Student: The target is isomaltosyltransferase (ctsY) from Sporosarcina globispora, possibly just one domain of it. The site is a largely polar patch of strands and loops, with several acidic side chains and a tryptophan.

The target sequence is: VEYEAEFGVQSGVSTNTNHAGYTGTGFVDGFETLGDNVAFDVSVKAAGTYTMKVRYSSGAGNGSRAIYVNNTKVTDLALPQTTSWDTWGTATFSVSLSTGLNTVKVSYDGTSSLGINFDNIAIV

The starting binder is an antibody Fv: VH: EVQLVESGGGLVQPGRSLRLSCAASGFTFDDYAIHWVRLAPGKGLEWVSGISWDSGSIGYADSVKGRFTISRDNAKNSLYLQMNSLRAEDTALYYCAKDRHWRKESWAFDVWGQGTTVTVSS VL: QSVVTQPPSASGSLGQSVTISCTGTSSDVGGFDYVSWYQQHPGKAPKLMINYVSRRPSGVPDRFSGSKSGNTASLTVSGLQAEDEADYYCSSYAGSNLVFGGGTKLTVL

This is the structural model for those sequences.
């Protein structure tokens, strides 16, 4: 299931369209202040380990974003440099989710890198 | 101290050329997009041109396209604007201005110079 | 080319609030969140007050706030002080270029 960043609950971030190749209606940028994030309500039928895929662009260098599940930080996800700001990469990691509703956040915190264009997440 | 200093303005006749310079100090110049913005009496601020940190993206306002050329020399921490075929409406105070974001566009300018005056008059 | 419209003037009394509008189109103010506000005192360079529609750079007082609805961005200055008297410009990315509004002269009464 894909969750578009621009349709997540945005806090301190913005949606823009000036770099082609995003899915949906745009991508999210403007991660500038600690705590800026996009949150998603992710519902699963069974507790367990799922694969989370983050689609992003990081055209000027290796990036990172903190991932929170139910307000607990679970990783600092590496977002390796993409060829340009007009190309997109996918970063993948394993995430533990509880039965039912989970709040998943992609966040700029004290260990995060500068600018990232954030397109979507997928939980599989 | 983060600073941008413009130079090269002056009084010129229509149809002539000028070259403006902008010297940067106090920050890593090749990490930021830099722009020219002008302030004309009665018209307010107008974006003129911009160039990315690596010169890979360059833009011009329609009013100057084909006449003005922006360039940068990152080894010299310098931005340039070559202004050809000058017109009376190019009369303005020309600022250079730095995009605030490291190696990504944000189109928000956090550091400005004090400007250099260009007057185009017969 | 893209035109962004601001009122030429605005005024308010000390301690009150003033809102300055910045109206564009879906190709600029309405289409992108690269919207900024600048304050310019006479003889001085512009100062960035708001970026990304509503964000205050470090050092900008919290009485300055920004917002956007549809094709119109707004700058609100609350608790007006004498030093707020200046020219205010909005700017918006417009697809390949940046456009500024015509500027608003704010007078503090």
């Amino acid at each position: 299931v894909e969750y578009e960043a621009e349709f997540g609950v945005q806090s301190g971030v913005s949606t823009n369209t000036n770099h082609a190749g995003y899915t949906g209606t745009g991508f999210v940028d403007g991660f500038e202040t600690l705590g800026d994030n996009v949150a998603f309500d992710v519902s699963v039928k069974a507790a367990g380990t799922y694969t989370m895929k983050v689609r992003y662009s990081s055209g000027a260098g290796n990036g990172s974003r903190a991932i929170y599940v139910n307000n607990t930080k679970v990783t600092d996800l590496a977002l390796p440099q993409t060829t340009s700001w007009d190309t997109w990469g996918t970063a993948t990691f394993s995430v533990s989710l509880s039965t039912g509703l989970n709040t998943v956040k992609v966040s700029y915190d004290g260990t995060s890198s500068l600018g990232i264009n954030f397109d979507n997440i997928a939980i599989v | 101290e983060v600073q941008l200093v413009e130079s090269g303005g002056g009084l010129v006749q229509p149809g002539r050329s000028l070259r403006l310079s902008c010297a940067a100090s106090g920050f890593t110049f090749d990490d930021y997009a830099i722009h020219w913005v002008r302030l004309a009496p009665g018209k307010g601020l107008e974006w003129v041109s911009g160039i990315s940190w690596d010169s890979g993206s360059i833009g011009y306002a329609d009013s100057v396209k084909g006449r003005f050329t922006i360039s940068r020399d990152n080894a010299k921490n310098s931005l340039y604007l070559q202004m050809n075929s000058l017109r009376a409406e190019d009369t303005a105070l020309y600022y250079c201005a730095k995009d605030r974001h490291w190696r990504k566009e944000s189109w928000a300018f956090d550091v400005w110079g004090q400007g250099t005056t260009v007057t185009v008059s017969s | 080319q893209s035109v962004v419209t601001q009122p030429p003037s605005a005024s308010g009394s000390l301690g009150q609030s003033v809102t300055i509008s910045c109206t564009g189109t879906s190709s600029d103010v309405g289409g992108f969140d690269y919207v900024s506000w600048y304050q310019q005192h006479p003889g001085k360079a512009p100062k960035l007050m708001i970026n990304y529609v509503s964000r205050r750079p470090s050092g900008v007082p919290d009485r300055f706030s920004g917002s956007k609805s549809g094709n119109t961005a707004s700058l609100t200055v609350s608790g007006l002080q004498a030093e707020d008297e200046a020219d205010y410009y909005c700017s918006s990315y417009a697809g390949s270029n940046l456009v500024f509004g015509g500027g608003t002269k704010l007078t503090v009464l």

Tutor: Every structure and outcome here comes from computation rather than experiment. HC and LC mark the binder's heavy and light chains, each numbered sequentially; residues without a chain label are the target's.

Student: Is binding lost with HC W102H/LC R55L?

Tutor: Yes, predicted binding declines sharply. In the start, HC W102 rests against A60, while LC R55 hydrogen-bonds to S14 and the G12 and G30 backbones. Leucine's side chain cannot make those bonds, but the variant has no reliable pose and neither change is isolated.

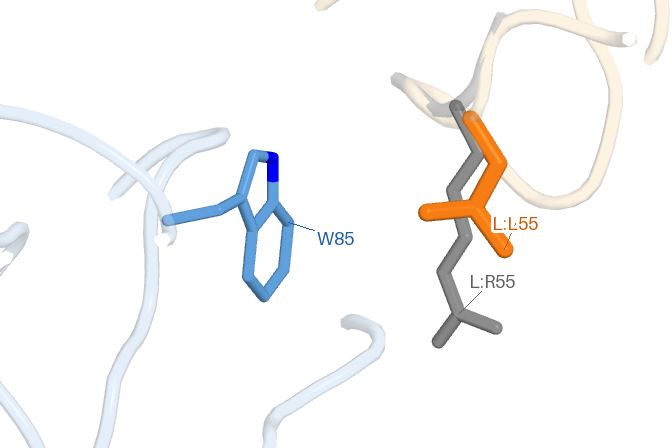
LC R55L is shown with the old binder overlaid on the new pose, the old side chain gray, the new orange and target W85 blue. Dashes in these pictures mark polar contacts in a single prediction; a bond that most other predictions lack is treated as absent in the text.

Student: Does HC R103S/LC Y52N push affinity up or down?

Tutor: Far down, by prediction. HC R103 originally touches A60 and makes a backbone hydrogen bond to W85; LC Y52 covers S14, D29, G30 and E32. Both replacements are smaller and may sacrifice packing, though their placement is uncertain.

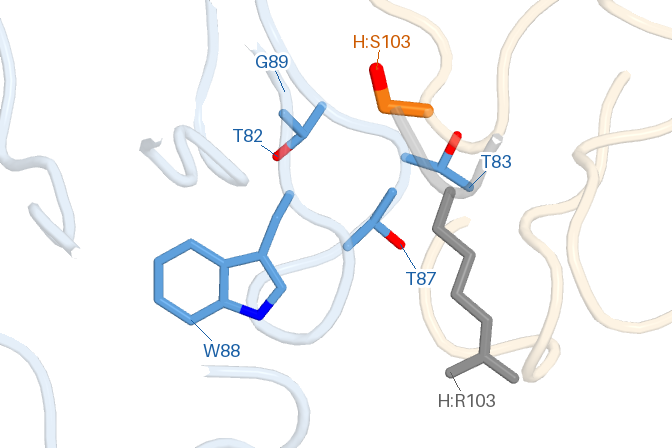
HC R103S is shown with target T82, T83, T87, W88 and G89, the old binder overlaid on the new pose.

Student: Does HC E105Y weaken or strengthen the grip?

Tutor: It greatly weakens the modelled grip. HC E105 hydrogen-bonds to N18 and H19, despite lying near the similarly charged D29. Tyrosine removes that repulsion but may be too bulky; there is no dependable pose to check.

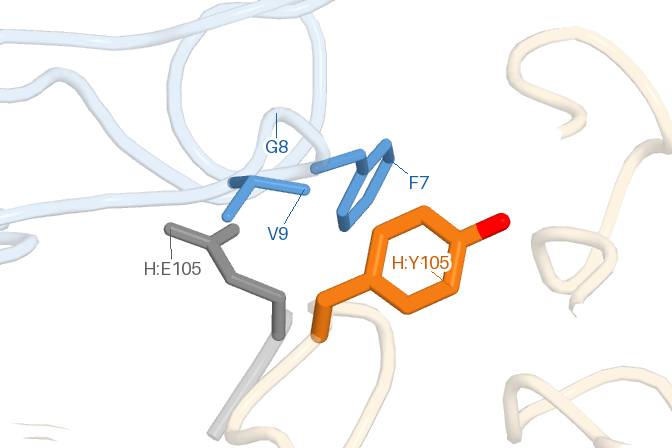
HC E105Y is shown with target F7, G8 and V9, the old binder overlaid on the new pose.

Student: Does HC W102Y/LC F32Y bind less or more avidly than the incumbent?

Tutor: More avidly, as computed, so it becomes the incumbent. HC Y102 keeps the A60 contact and adds L114, while LC Y32 lies against N18 as phenylalanine does. LC N51 loses its bond to E32, and LC Y52 its packing on D29. The added nonpolar contact may help, but credit belongs to the pair.

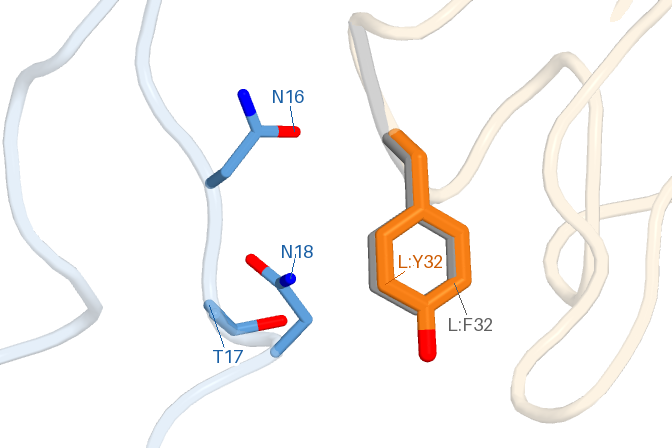
LC F32Y is shown with target N16, T17 and N18.

Student: Does LC Y32F/Y52T bind less well than the incumbent?

Tutor: Yes, far less well in prediction. LC Y32 meets N18, and LC Y52 spans S14, G30 and E32, hydrogen-bonding to the last. The variant cannot be placed confidently. Since the start accommodates LC F32, I suspect the missing ring at LC 52.

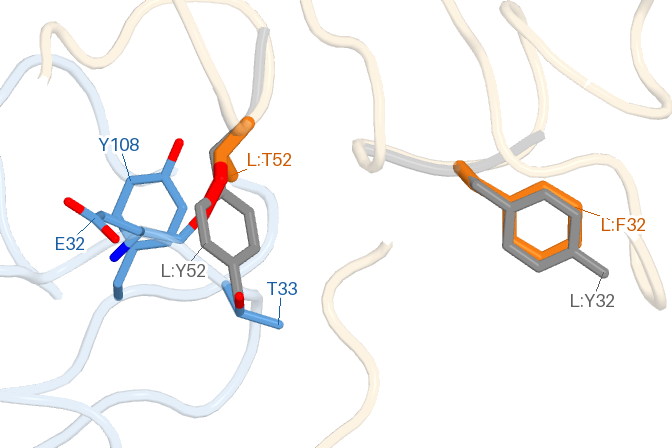
LC Y32F/Y52T is shown with target E32, T33 and Y108, the old binder overlaid on the new pose.

Student: Describe what HC H101M does to predicted affinity.

Tutor: It falls. HC H101 only grazes E32 and G115, whereas methionine packs against E32. LC D33 and LC Y52 gain bonds to S14, but HC E105 loses N18 and H19. These mixed shifts don't settle the cause.

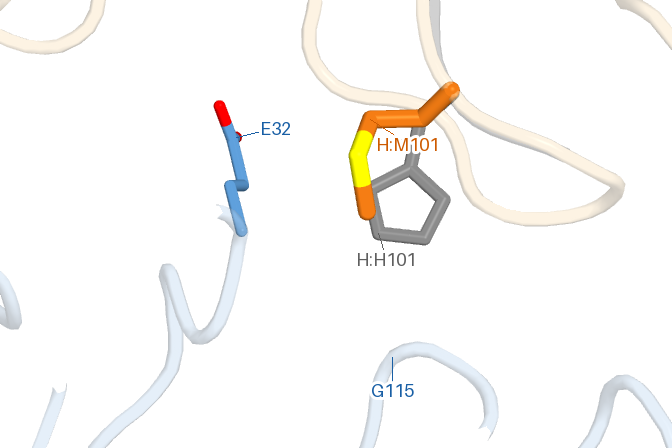
HC H101M is shown with target E32 and G115.

Student: Is binding lost with LC Y32F/Y52F?

Tutor: Yes, computed binding drops steeply. Both rings remain, but both hydroxyls go, including the one linking LC Y52 to E32. That suggests this polar surface needs more than a ring, although no trustworthy pose emerges and the changes come together.

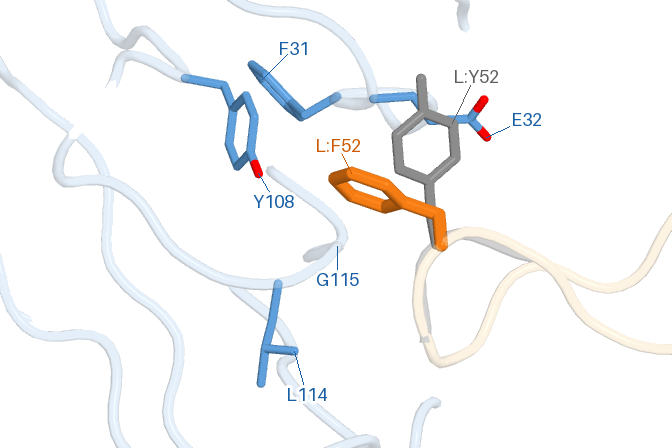
LC Y52F is shown with target F31, E32, Y108, L114 and G115, the old binder overlaid on the new pose.

Student: Does LC Y34W move affinity up or down?

Tutor: Down, by a large predicted margin. LC Y34, in CDR-L1, nestles against N16, N18 and D29 and hydrogen-bonds to the last two. Tryptophan is larger and lacks the hydroxyl, so it probably fits poorly; its own contacts are unresolved.

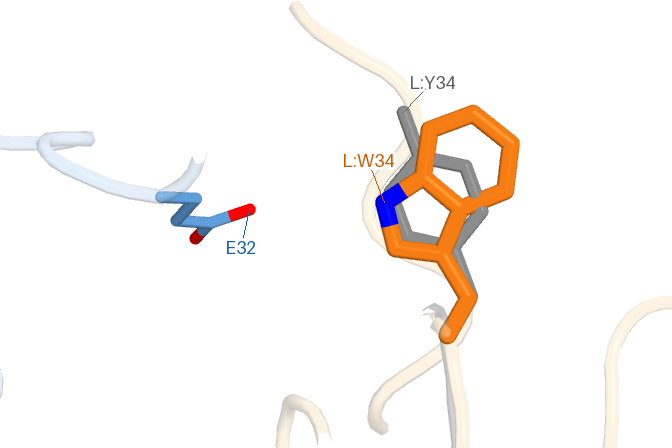
LC Y34W is shown with target E32, the old binder overlaid on the new pose.

Student: Would LC Y34Q weaken or strengthen the grip?

Tutor: It weakens the expected grip greatly, leaving no convincing pose. Glutamine can hydrogen-bond, so polarity alone seems insufficient. Tyrosine's rigid ring may both pack and aim its hydroxyl at N18 and D29.

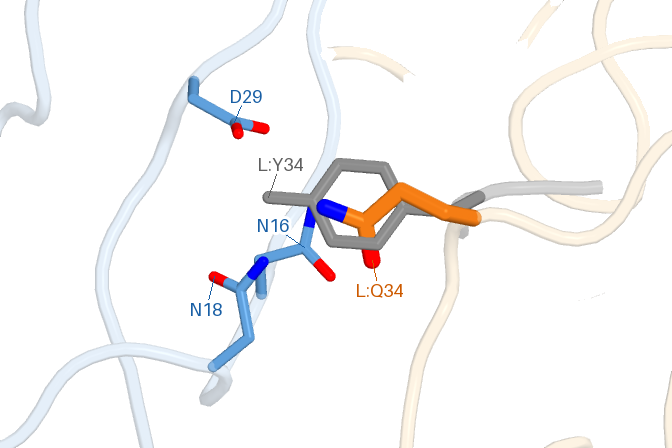
LC Y34Q is shown with target N16, N18 and D29.

Student: Does HC H101W bind less or more avidly?

Tutor: More avidly in the model, and the change carries forward. Tryptophan settles onto G30, where the absent side chain leaves room for a flat ring. The bonds gained at S14 and lost by HC E105 match the methionine design, so they cannot explain the opposite outcomes.

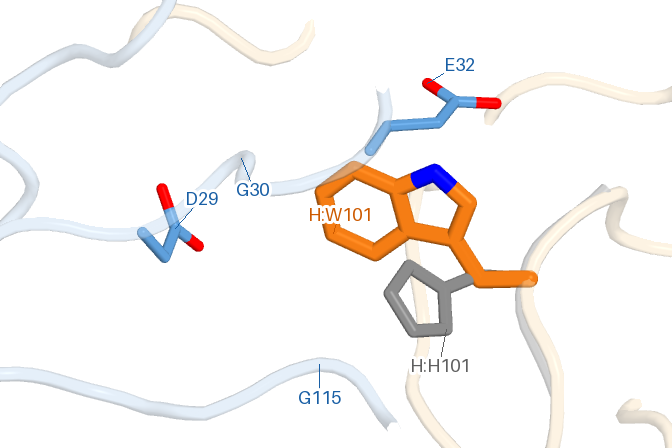
HC H101W is shown with target D29, G30, E32 and G115.

Student: Does LC R55K bind less well than the incumbent?

Tutor: No, it is predicted to bind better and takes over. Lysine, in CDR-L2, keeps the bonds to the G12 and G30 backbones but forms its salt bridge with D36 instead of E32. Meanwhile, E32 gains contacts with HC W101 and LC N51. The shorter cation may engage this acidic patch more effectively.

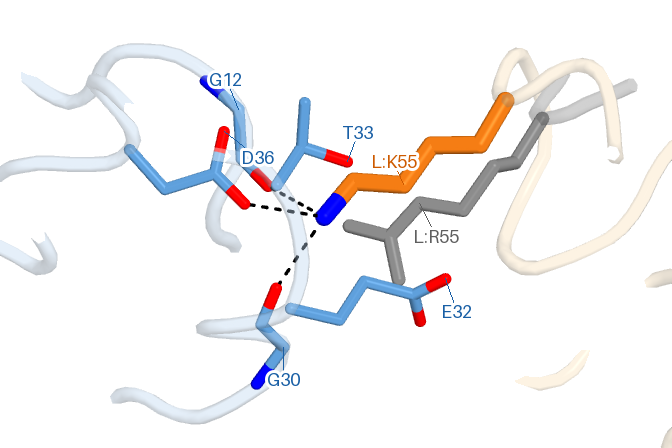
LC R55K is shown with target G12, G30, E32, T33 and D36.

Student: How does predicted affinity respond to HC W101H/LC Y34H?

Tutor: It falls a long way. HC H101 gives up G30 and E32, merely brushing G115. LC H34 bonds to N16 and N18 but loses D29, perhaps because it is too short. Either loss could contribute.

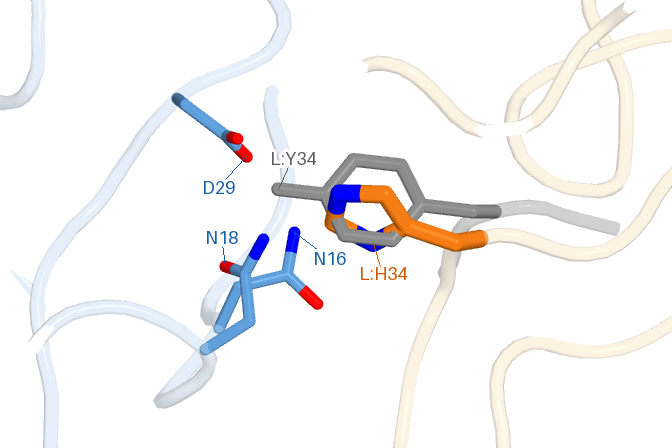
LC Y34H is shown with target N16, N18 and D29.

Student: Is binding lost with HC W107Y/LC D33N?

Tutor: No, predicted binding improves, and both changes stay. HC 107 goes from no stable contact to skimming N18. LC N33 retains aspartate's contacts with S14 and N16 and adds a bond to the T15 backbone, one that aspartate also makes in the start. Removing negative charge near an acidic site may help, but neither change is tested alone.

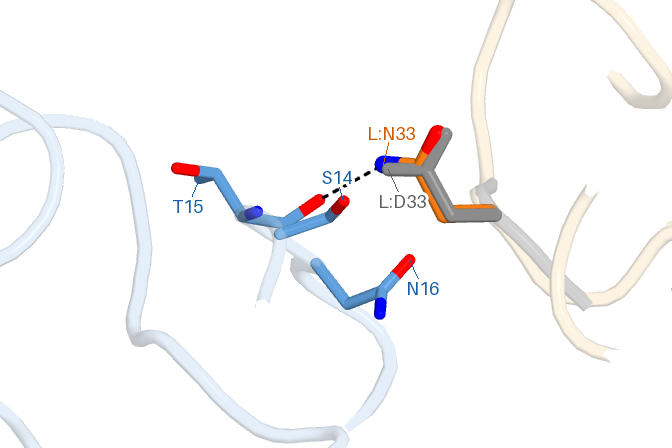
LC D33N is shown with target S14, T15 and N16.

Student: Does LC K55H push affinity up or down?

Tutor: Down, as modelled. Histidine still touches E32 and bonds to T33, but loses the D36 salt bridge and the G12 and G30 backbone bonds. Reach and positive charge both appear useful here.

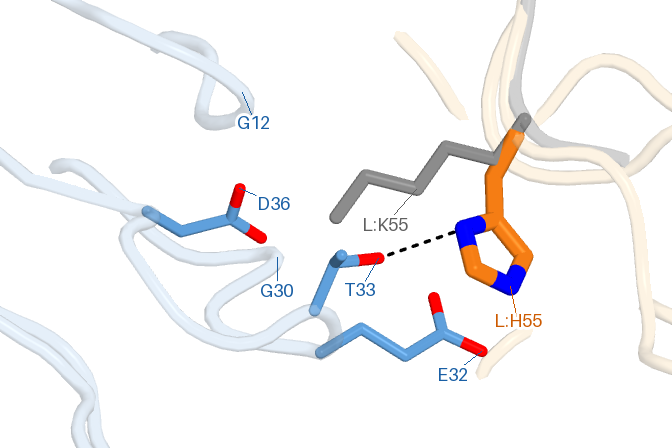
LC K55H is shown with target G12, G30, E32, T33 and D36.

Student: Does HC W101Y/LC Y52T weaken or strengthen the grip?

Tutor: It weakens the predicted grip. HC Y101 trades G30 and E32 for G115 and the F31 backbone. LC Y52 covers V13, S14, D29 and G30, whereas threonine scarcely reaches S14. That lost coverage is a plausible cause, though not an isolated one.

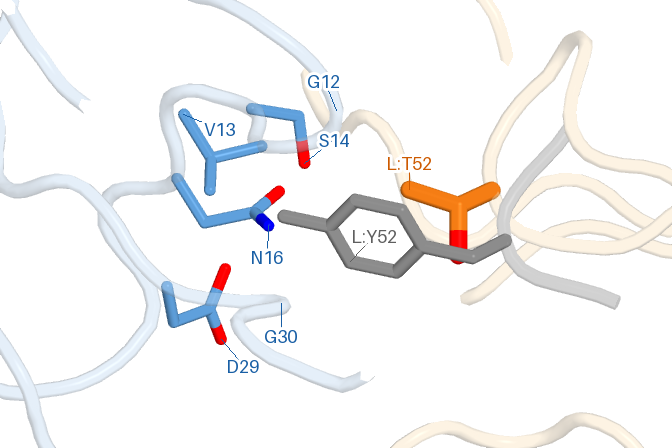
LC Y52T is shown with target G12, V13, S14, N16, D29 and G30.

Student: Does HC W101S bind less or more avidly?

Tutor: About equally avidly by prediction, so the incumbent stays. Serine loses G30 and E32, while HC E105 regains N18 and H19, possibly compensating. A large ring at HC 101 therefore seems optional.

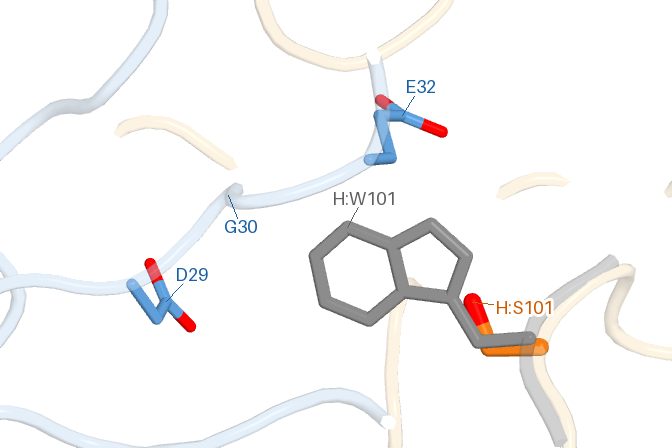
HC W101S is shown with target D29, G30 and E32.

Student: Which design is best overall?

Tutor: The one carrying HC H101W/W102Y/W107Y and LC F32Y/D33N/R55K, which has a confidently modelled interface and is predicted to bind far better than the start.

Its sequence is: VH: EVQLVESGGGLVQPGRSLRLSCAASGFTFDDYAIHWVRLAPGKGLEWVSGISWDSGSIGYADSVKGRFTISRDNAKNSLYLQMNSLRAEDTALYYCAKDRWYRKESYAFDVWGQGTTVTVSS VL: QSVVTQPPSASGSLGQSVTISCTGTSSDVGGYNYVSWYQQHPGKAPKLMINYVSKRPSGVPDRFSGSKSGNTASLTVSGLQAEDEADYYCSSYAGSNLVFGGGTKLTVL

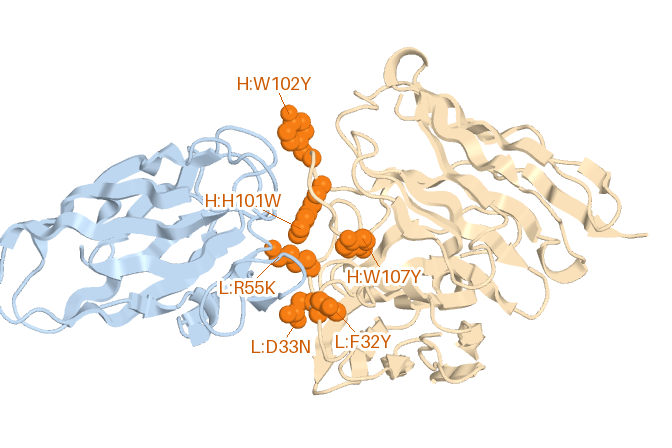
The final complex is shown with the target pale blue, the binder pale orange and side chains differing from the start as orange spheres.

Student: What does this target want from a binder?

Tutor: The predictions favor tyrosines that both pack and hydrogen-bond: LC Y34 against N16, N18 and D29, and LC Y52 across V13, S14, D29 and G30. They also favor long cations facing the acids, with LC K55 at D36. HC R100 at E32 and HC K104 at D29 fit that pattern, and HC W53 rests on W85, though these three are never varied.

HC Y102 with LC Y32, and HC Y107 with LC N33, are favored as pairs. HC 101 accepts tryptophan or serine, while histidine and methionine fare worse. The predictions argue against replacing LC Y34, putting histidine at LC 55 or tyrosine at HC 105, and, from paired changes only, shortening HC R103 or stripping LC Y52 of its ring or hydroxyl.